Reshaping a nanobody against the cat allergen Fel d 4

Target, Fel d 4 from Felis catus: HEEENVVRSNIDISKISGEWYSILLASDVKEKIEENGSMRVFVEHIKALDNSSLSFVFHTKENGKCTEIFLVADKTKDGVYTVVYDGYNVFSIVETVYDEYILLHLLNFDKTRPFQLVEFYAREPDVSQKLKEKFVKYCQEHGIVNILDLTEVDRCLQARGSEVAQDSSVE

Starting nanobody binder, numbered sequentially along its chain: QLQLVESGGGLVQAGGSMRLSCAASGSIGDALAGWHRQAPGKQRELVAAIFVGSTFYDDSVKGRFTISRDNTKNTVYLQMNSLKVEDTAVYYCARHTSDDELFRAYWGQGTQVTVSS

Here is the predicted structure of the unmutated complex.
């Protein structure tokens, strides 16, 4: 019974801490998630902080080199956070199965135009086709047509947990 | 369907103050709200936002503008102090109705703010 484990409210952020993989990424603004787009980022780690904030470690690929990004998102209410990154962002943890996946939906208030971002993280490097279809359905329900399967691209997995790799100028 | 009424715009001298209001037809609570502006020939840009207890200001207005809300009147305000000529623009209110509608914005018609030197 997969629906019995799905959490949509009263999120226990201590249970979402740890390692994650970016599986799917979607936006209503294609350029934000294409190569060199500011939102084409790959999660490594989430940590629940004592003040109820969440810290995120991502990687992004710049000029063939993986670069680390560290962000702290502040809680505003149950499952809803704000963070400054390429503008002001508000995101919701739409649903999670703590030991399997997180579905995030984000609104960016970009100076040029606001846009939506939907992210699917998993504890394993890939997920079932059924979960990918759930993501696609969610995106369709919100008018979001640009969808990427990140398992088909370089997600900087070799750079995870390596400070030496982050200091290298050539890969 | 949410309806928004923006007011408070007009002509003001540089260094002056003005307060914009954005009243909503229904109760919105602490949902995301913001003010954007669009100067002639430029793209619309976010000026300020408020969400629950969090506020954001563009660097160009930080320290001069204050966003606030009065939930008893379903109204969001933008207090603009120490106005400069470059603040001249049409100001648009953006409002959201709930967490489930966080990602859908309702826009006002815009109110002109003109700052003369």

Every structure and binding outcome here is a computational prediction, and none comes from an experiment.

Q: Is the V52L/F56Y mutant predicted to bind more strongly or more weakly than the starting design, our first reference?

A: More weakly. In the reference, binder Val52 rests against target Thr76, and binder Phe56 against target Tyr88. The mutant cannot be placed reliably on the target, so its contacts offer no explanation.

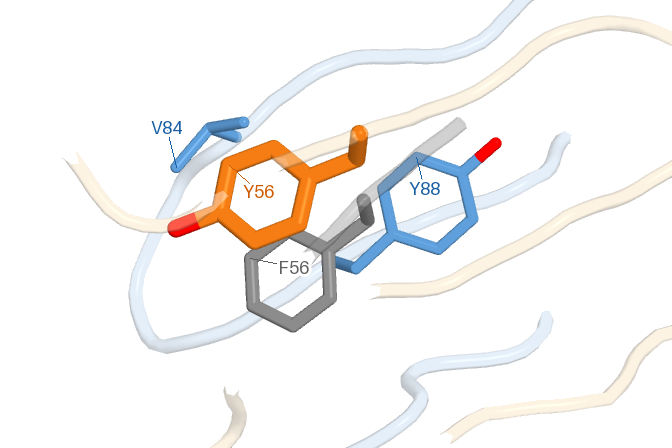
F56Y beside target Val84 and Tyr88, with the old side chain gray, the new one orange and target residues blue. In every panel, a dashed line is a polar contact in that particular model; some don't hold up in repeat predictions, and the text doesn't count them.

Q: How does L32A/V52D/G53T rate as a change to predicted binding?

A: Neutral, most likely, and the reference stays. Shortening binder Leu32 to alanine keeps target Phe109 but gives up Val90. The binder's Asp52 only grazes target Thr76, and position 53 makes no lasting contact either way. A new salt bridge from binder Asp30 to target Lys77 may help offset the losses.

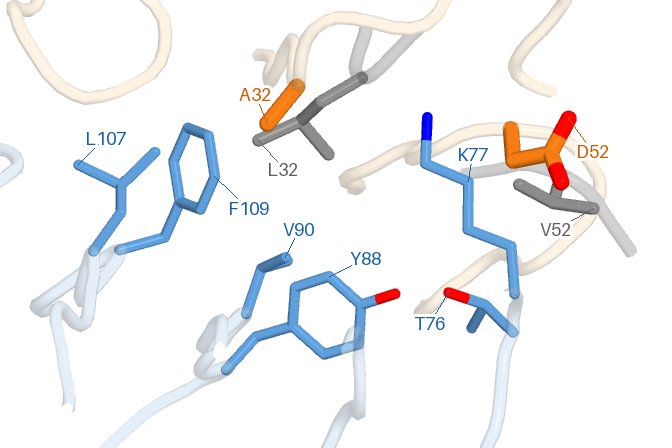
L32A and V52D with target Thr76, Lys77, Val90 and Phe109.

Q: How does L32A/H96A affect the computed favourability of binding?

A: It goes up, and this mutant becomes the reference. Binder Ala32 keeps target Phe109 but loses Val90. Where binder His96 leaned on target Phe109, alanine just brushes it and Leu107. The binder shifts, pairing its Asp30 with target Lys77 and hydrogen bonding its His36 to the backbone of target Asp110. The smaller side chains may together allow a better seating.

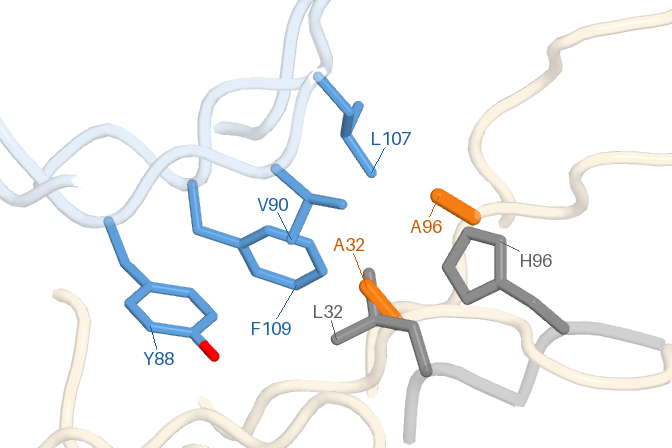
L32A and H96A with target Tyr88, Val90, Leu107 and Phe109.

Q: Which better describes D30Q/A96I in the predictions, a stronger binder than the reference or a weaker one?

A: A far weaker one. Binder Ile96 reaches target Leu107, Phe109 and Pro114 more fully than alanine does, but uncharged Gln30 cannot keep the salt bridge to target Lys77. Binder Ser54 also loses a hydrogen bond to target Tyr88. These polar losses may outweigh the added packing.

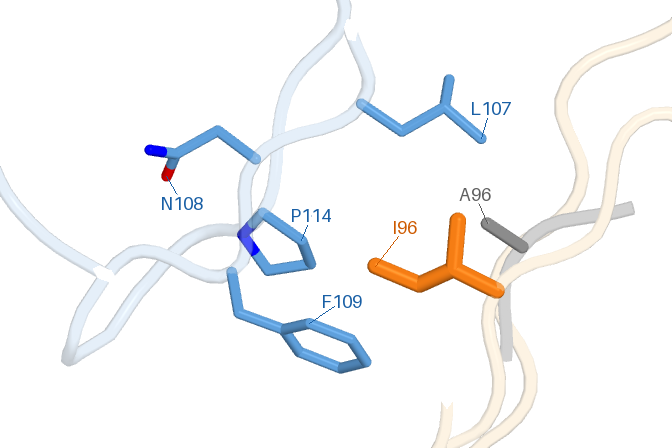
A96I among target Leu107, Asn108, Phe109 and Pro114.

Q: How should D30R/A96F be rated for its expected effect on binding?

A: Very harmful, most likely. No dependable pose emerges, so any reason is an inference. Arginine reverses the charge that pairs binder Asp30 with target Lys77, and phenylalanine may crowd the space beside target Leu107 and Phe109.

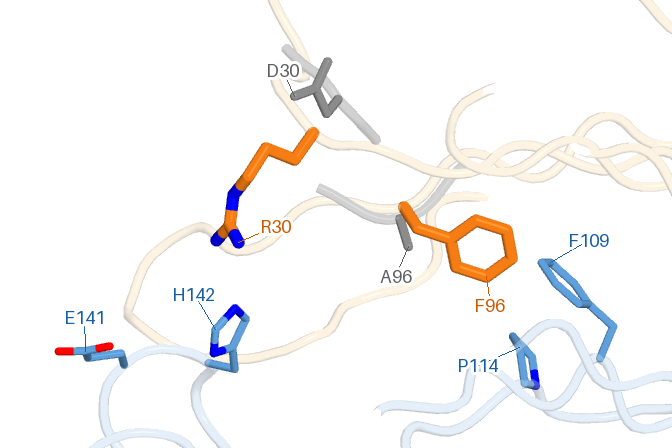
A96F and D30R, with the old binder laid onto the new pose, and target Phe109, Pro114, Glu141 and His142.

Q: What does F51Y/E101G do to the modelled favourability of binding?

A: It probably goes down. Binder Tyr51 keeps phenylalanine's contacts with target Thr76, Val80, Tyr88 and Val90, adding a backbone hydrogen bond to Tyr88. Binder Gly101 removes a negative charge near target Glu141, and its backbone bonds to target His105 and Tyr138 instead of His142. These contacts do not explain a decline.

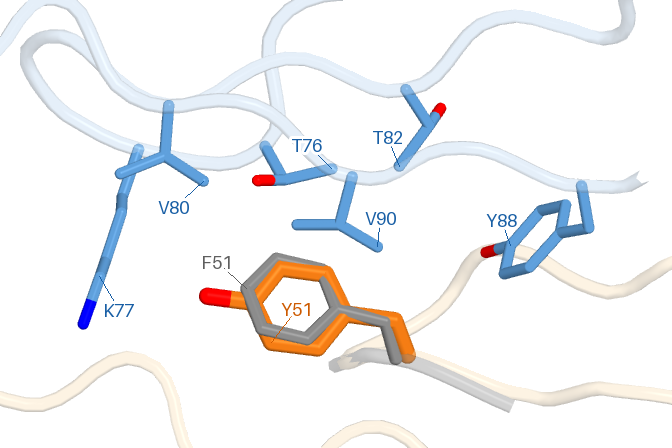
F51Y among target Thr76, Val80, Tyr88 and Val90.

Q: Is G29I/V52D/S98I expected to be a stronger or a weaker binder than the reference?

A: A stronger one, and it becomes the reference. Binder Ser98 has no steady partner, whereas isoleucine lies against target His105, Leu106 and Leu107. Binder Asp52 meets target Thr76 more fully than valine does, while position 29 stays unengaged. Covering a partly nonpolar strand with isoleucine plausibly helps, though the three substitutions share the credit.

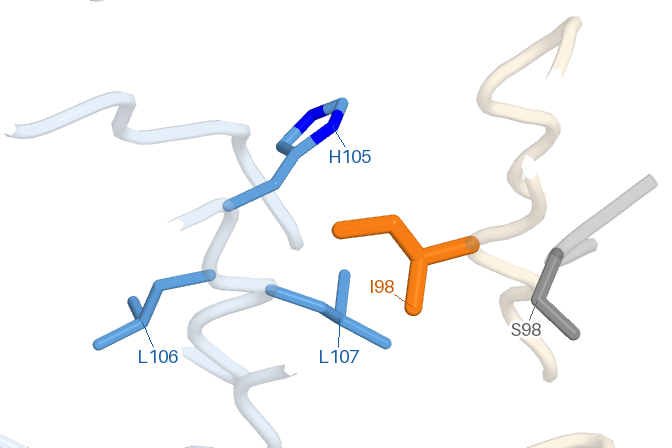
S98I beside target His105, Leu106 and Leu107.

Q: How does F56Y/E101G rate for predicted binding?

A: Harmful, most likely. Binder Tyr56 touches target Val84 and Tyr88 as phenylalanine does, and binder Gly101 gains a backbone hydrogen bond to target His142. Elsewhere, the binder's Ala32, Ile98 and Trp107 lose target Phe109, Leu107 and Pro114 respectively, although its Ala49 gains Phe109. Looser nonpolar packing may be the cost.

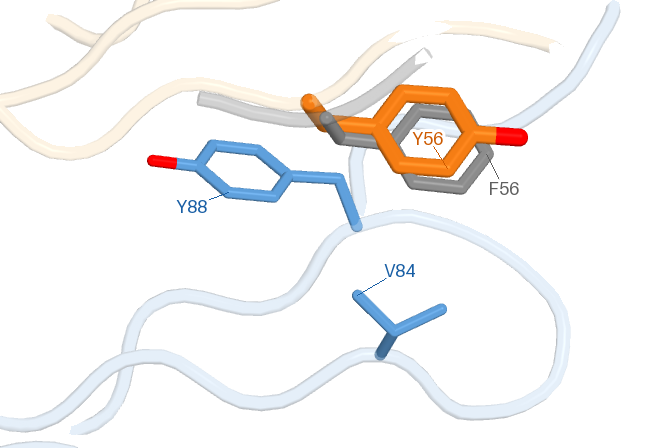
F56Y next to target Val84 and Tyr88.

Q: How is the computed favourability of binding affected by D52T/S54Y/L102A?

A: It falls sharply, and the mutant has no trustworthy pose. In the reference, binder Asp52 meets target Thr76, binder Leu102 skims target His142, and binder Ser54 hydrogen bonds to target Thr82 and Tyr88. A tyrosine ring may not fit where that small serine sits, but its effect is not isolated.

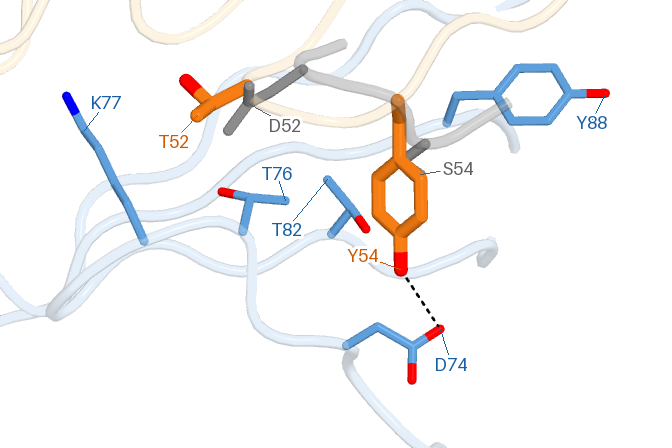
S54Y and D52T with target Thr76, Thr82 and Tyr88.

Q: Made on the present reference, is F51Y/E101G predicted to bind more strongly or more weakly?

A: Neither; it comes out about equal and is not kept. Binder Tyr51 retains target Val80, Tyr88 and Val90 but loses Thr76, while the backbone of binder Gly101 bonds to target His142. New contacts from binder Arg44 to target Lys111 and Thr112 may compensate. The same substitutions can apparently fare differently in different backgrounds.

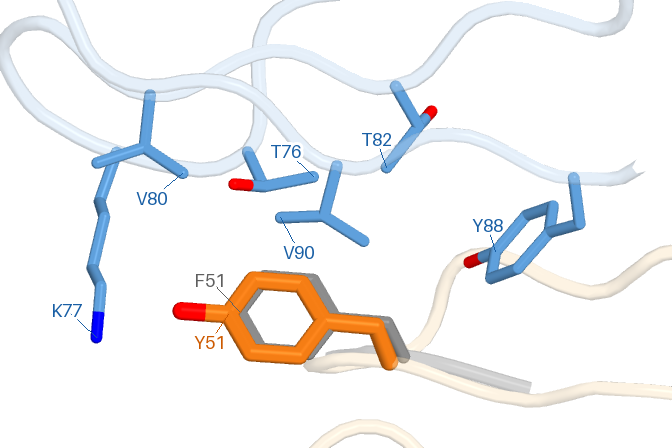
F51Y with target Thr76, Val80, Tyr88 and Val90.

Q: How does F56R/L102N rate as a change to modelled binding?

A: Very harmful, most likely. Binder Arg56 leaves the phenylalanine's target partners, Val84 and Tyr88, for Gly87. Binder Asn102, like leucine, hardly reaches target His142. The pose moves, breaking the salt bridge to target Lys77 and the backbone bond from binder Phe51 to target Tyr88. A charged side chain probably suits the Val84 patch poorly.

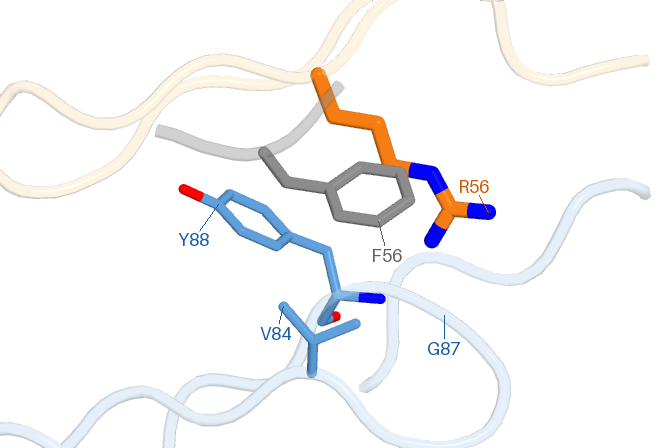
F56R with target Val84, Gly87 and Tyr88.

Q: What happens to the predicted favourability of binding with R95Q/I98Q/A105E?

A: It is essentially unaffected, so the reference stands. Binder Gln95 loses a faint touch on target Phe109. Binder Gln98 trades contact with target Leu106 and Leu107 for hydrogen bonds to His105 and His142, and binder Glu105 forms a salt bridge with target Arg113. Polar groups must shed water to pair, which may cancel the gain.

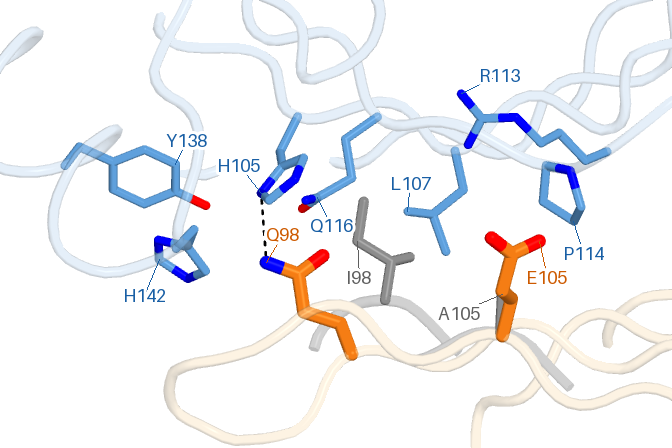
I98Q and A105E with target His105, Leu107, Arg113 and His142.

Q: Is D99Y/D100N a stronger or a weaker predicted binder than the reference?

A: Neither, and it is set aside. Both binder aspartates only graze target His142. The new Tyr99 hydrogen bonds to target Lys77 and lies against Val80 and Ser92, while binder Asn100 finds no steady partner and binder Ile98 exchanges target His105 for Val90. The added contacts bring no clear advantage.

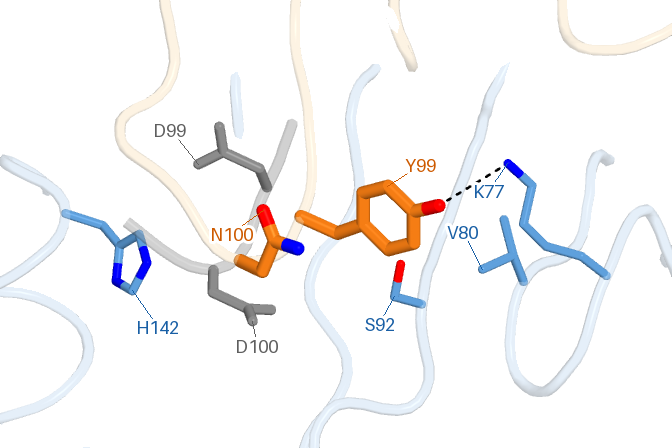
D99Y and D100N with target Lys77, Val80, Ser92 and His142.

Q: How should A33M/G53T be rated for computed binding?

A: Beneficial, most likely, making it the new reference. Binder Met33 touches target Phe109 as lightly as alanine does, and binder position 53 remains without a steady contact. Binder Ala49 gains contact with target Phe109. The substituted residues' own contacts do not explain the gain, which may come indirectly through loop shape.

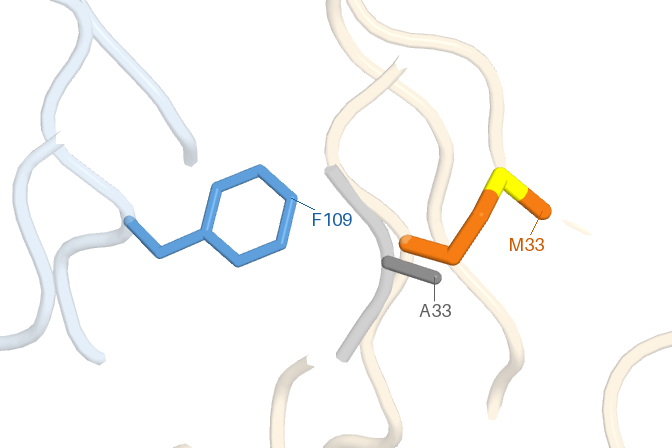
A33M near target Phe109.

Q: How does F51T/A96M/E101H affect the expected favourability of binding?

A: It drops steeply. Without its ring, binder position 51 loses target Val80, Val90 and the backbone bond to Tyr88, though it gains Thr82. Binder Met96 swaps target Pro114 for Asn108, and binder His101 engages target His142. The bond from binder His36 to target Asp110 also goes. Both the missing ring and the bulk at 96 could contribute.

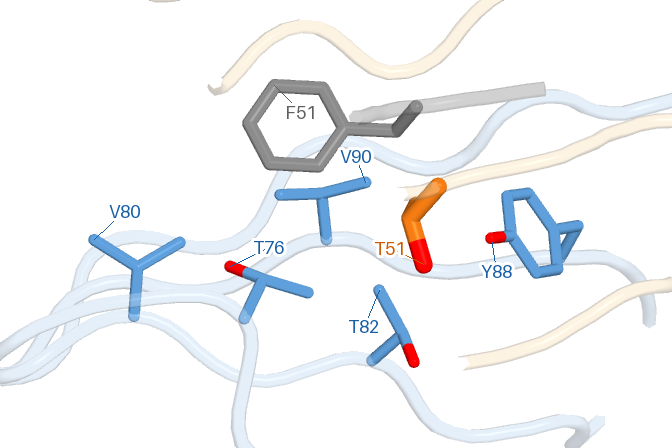
F51T among target Thr76, Val80, Thr82, Tyr88 and Val90.

Q: Which better describes A32M/D100E as modelled, a stronger binder or a weaker one?

A: A stronger binder, and it takes over as the reference. Binder Ala32 reaches only target Phe109, whereas methionine spans Tyr88, Val90, Leu107 and Phe109. Binder Glu100 loses aspartate's slight touch on target His142. A flexible nonpolar chain filling this hydrophobic patch is the likeliest reason, although neither substitution is tested alone.

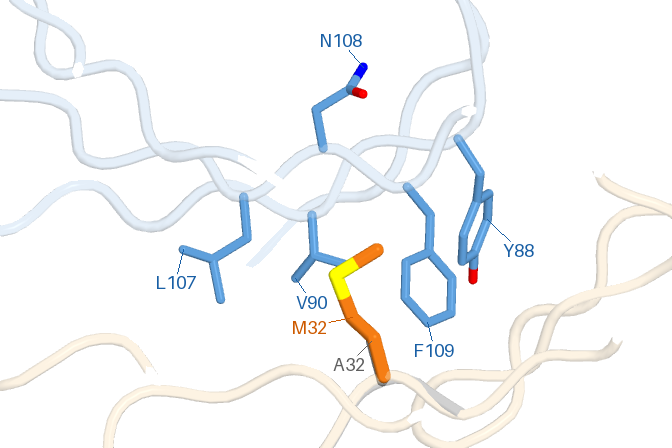
A32M among target Tyr88, Val90, Leu107 and Phe109.

Q: How does G34L/A49Y rate as a change to predicted binding?

A: Very harmful, most likely. Binder Gly34 sits at the edge of target Phe109, and binder Ala49 fits against target Tyr88 and Phe109. Larger side chains may leave those rings no room, but the mutant's placement is too uncertain to confirm this.

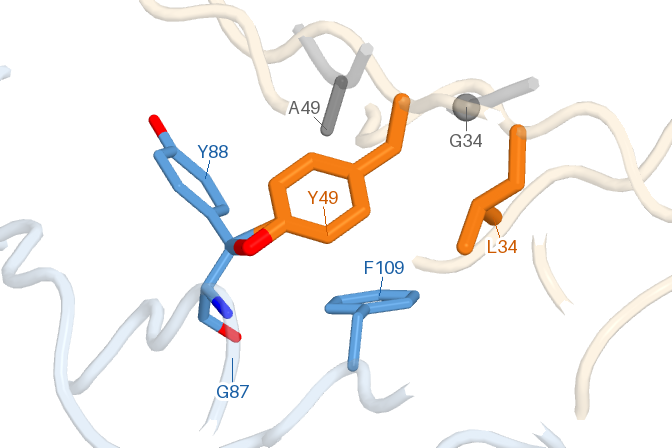
A49Y and G34L with target Gly87, Tyr88 and Phe109.

Q: What does A49I/L102Q/F103V do to the computed favourability of binding?

A: It goes far down. Binder Ile49 keeps target Tyr88 and Phe109, but binder Gln102 loosens its hold on target His142, and binder Val103 no longer reaches target Phe115. The salt bridge to target Lys77 disappears too. Added bulk at 49 and thinner packing at 102 and 103 may together unsettle the interface.

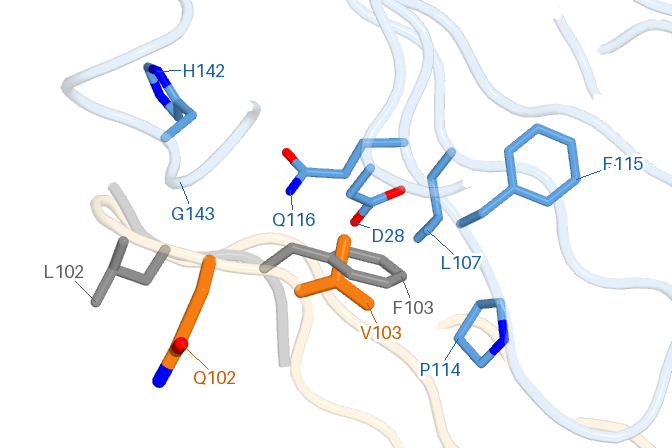
F103V and L102Q with target Leu107, Pro114, Phe115, Gln116 and His142.

Q: Is M33L/F103Y expected to bind more strongly or more weakly than the reference?

A: More weakly. Binder Leu33, like methionine, just brushes target Phe109. Binder Tyr103 keeps target Leu107 and Gln116 but loses Pro114 and Phe115. The binder's Ala49 and Ala94 also leave target Phe109, and its His36 loses the bond to target Asp110. The added hydroxyl may displace the ring, though position 33 could matter indirectly.

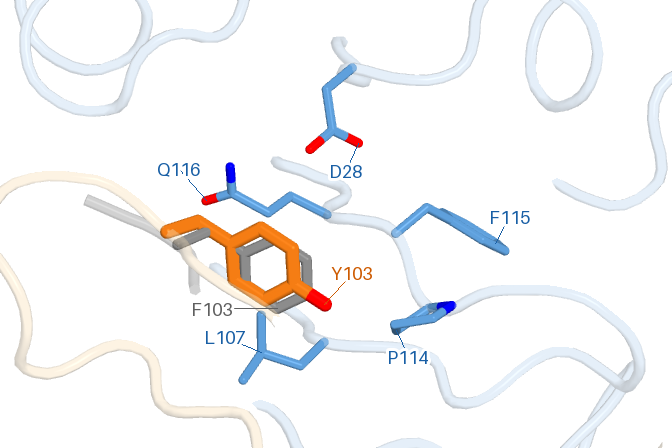
F103Y with target Leu107, Pro114, Phe115 and Gln116.

The best design overall carries G29I/L32M/A33M/V52D/G53T/H96A/S98I/D100E. It is predicted to bind far better than the start, with a confidently modelled interface.

Its sequence: QLQLVESGGGLVQAGGSMRLSCAASGSIIDAMMGWHRQAPGKQRELVAAIFDTSTFYDDSVKGRFTISRDNTKNTVYLQMNSLKVEDTAVYYCARATIDEELFRAYWGQGTQVTVSS

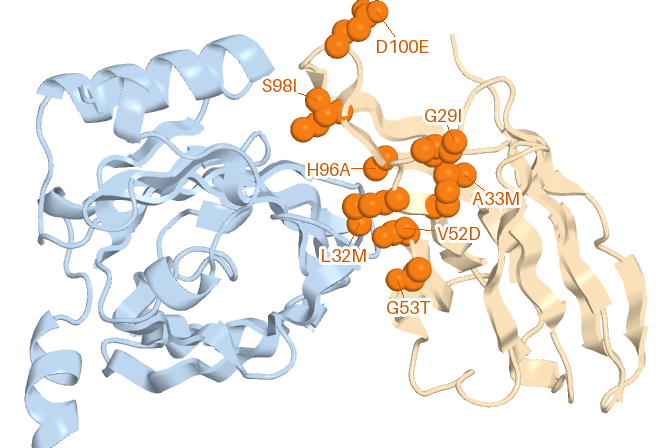
The whole final complex, with the target pale blue, the binder pale orange and side chains that differ from the start as orange spheres.

The predictions favor a binder that covers the target's nonpolar strand surface around Tyr88, Val90, Leu107 and Phe109. On the binder, that means a flexible hydrophobic side chain such as methionine at 32, with phenylalanines at 51, 56 and 103. Isoleucine suits binder position 98, although a mutant with hydrogen-bonding glutamine there fares similarly. Small residues at binder positions 34, 49 and 96 appear to leave room for target Phe109.

Around this core, the predictions favor a few polar anchors: binder Asp30 paired with target Lys77, binder Ser54 bonded to target Thr82 and Tyr88, and binder His36 bonded to the backbone of target Asp110. Binder Met33 and Thr53 are favored as a pair despite making little contact.

They disfavor mutants that remove the binder's negative charge at 30, enlarge 34, 49, 54 or 96, or replace one of the three phenylalanines with a nonaromatic residue. Even tyrosine at those three positions appears in no improved mutant, and every mutant that replaces binder Leu102 fares far worse. Because the substitutions always come in groups, each of these preferences remains an inference.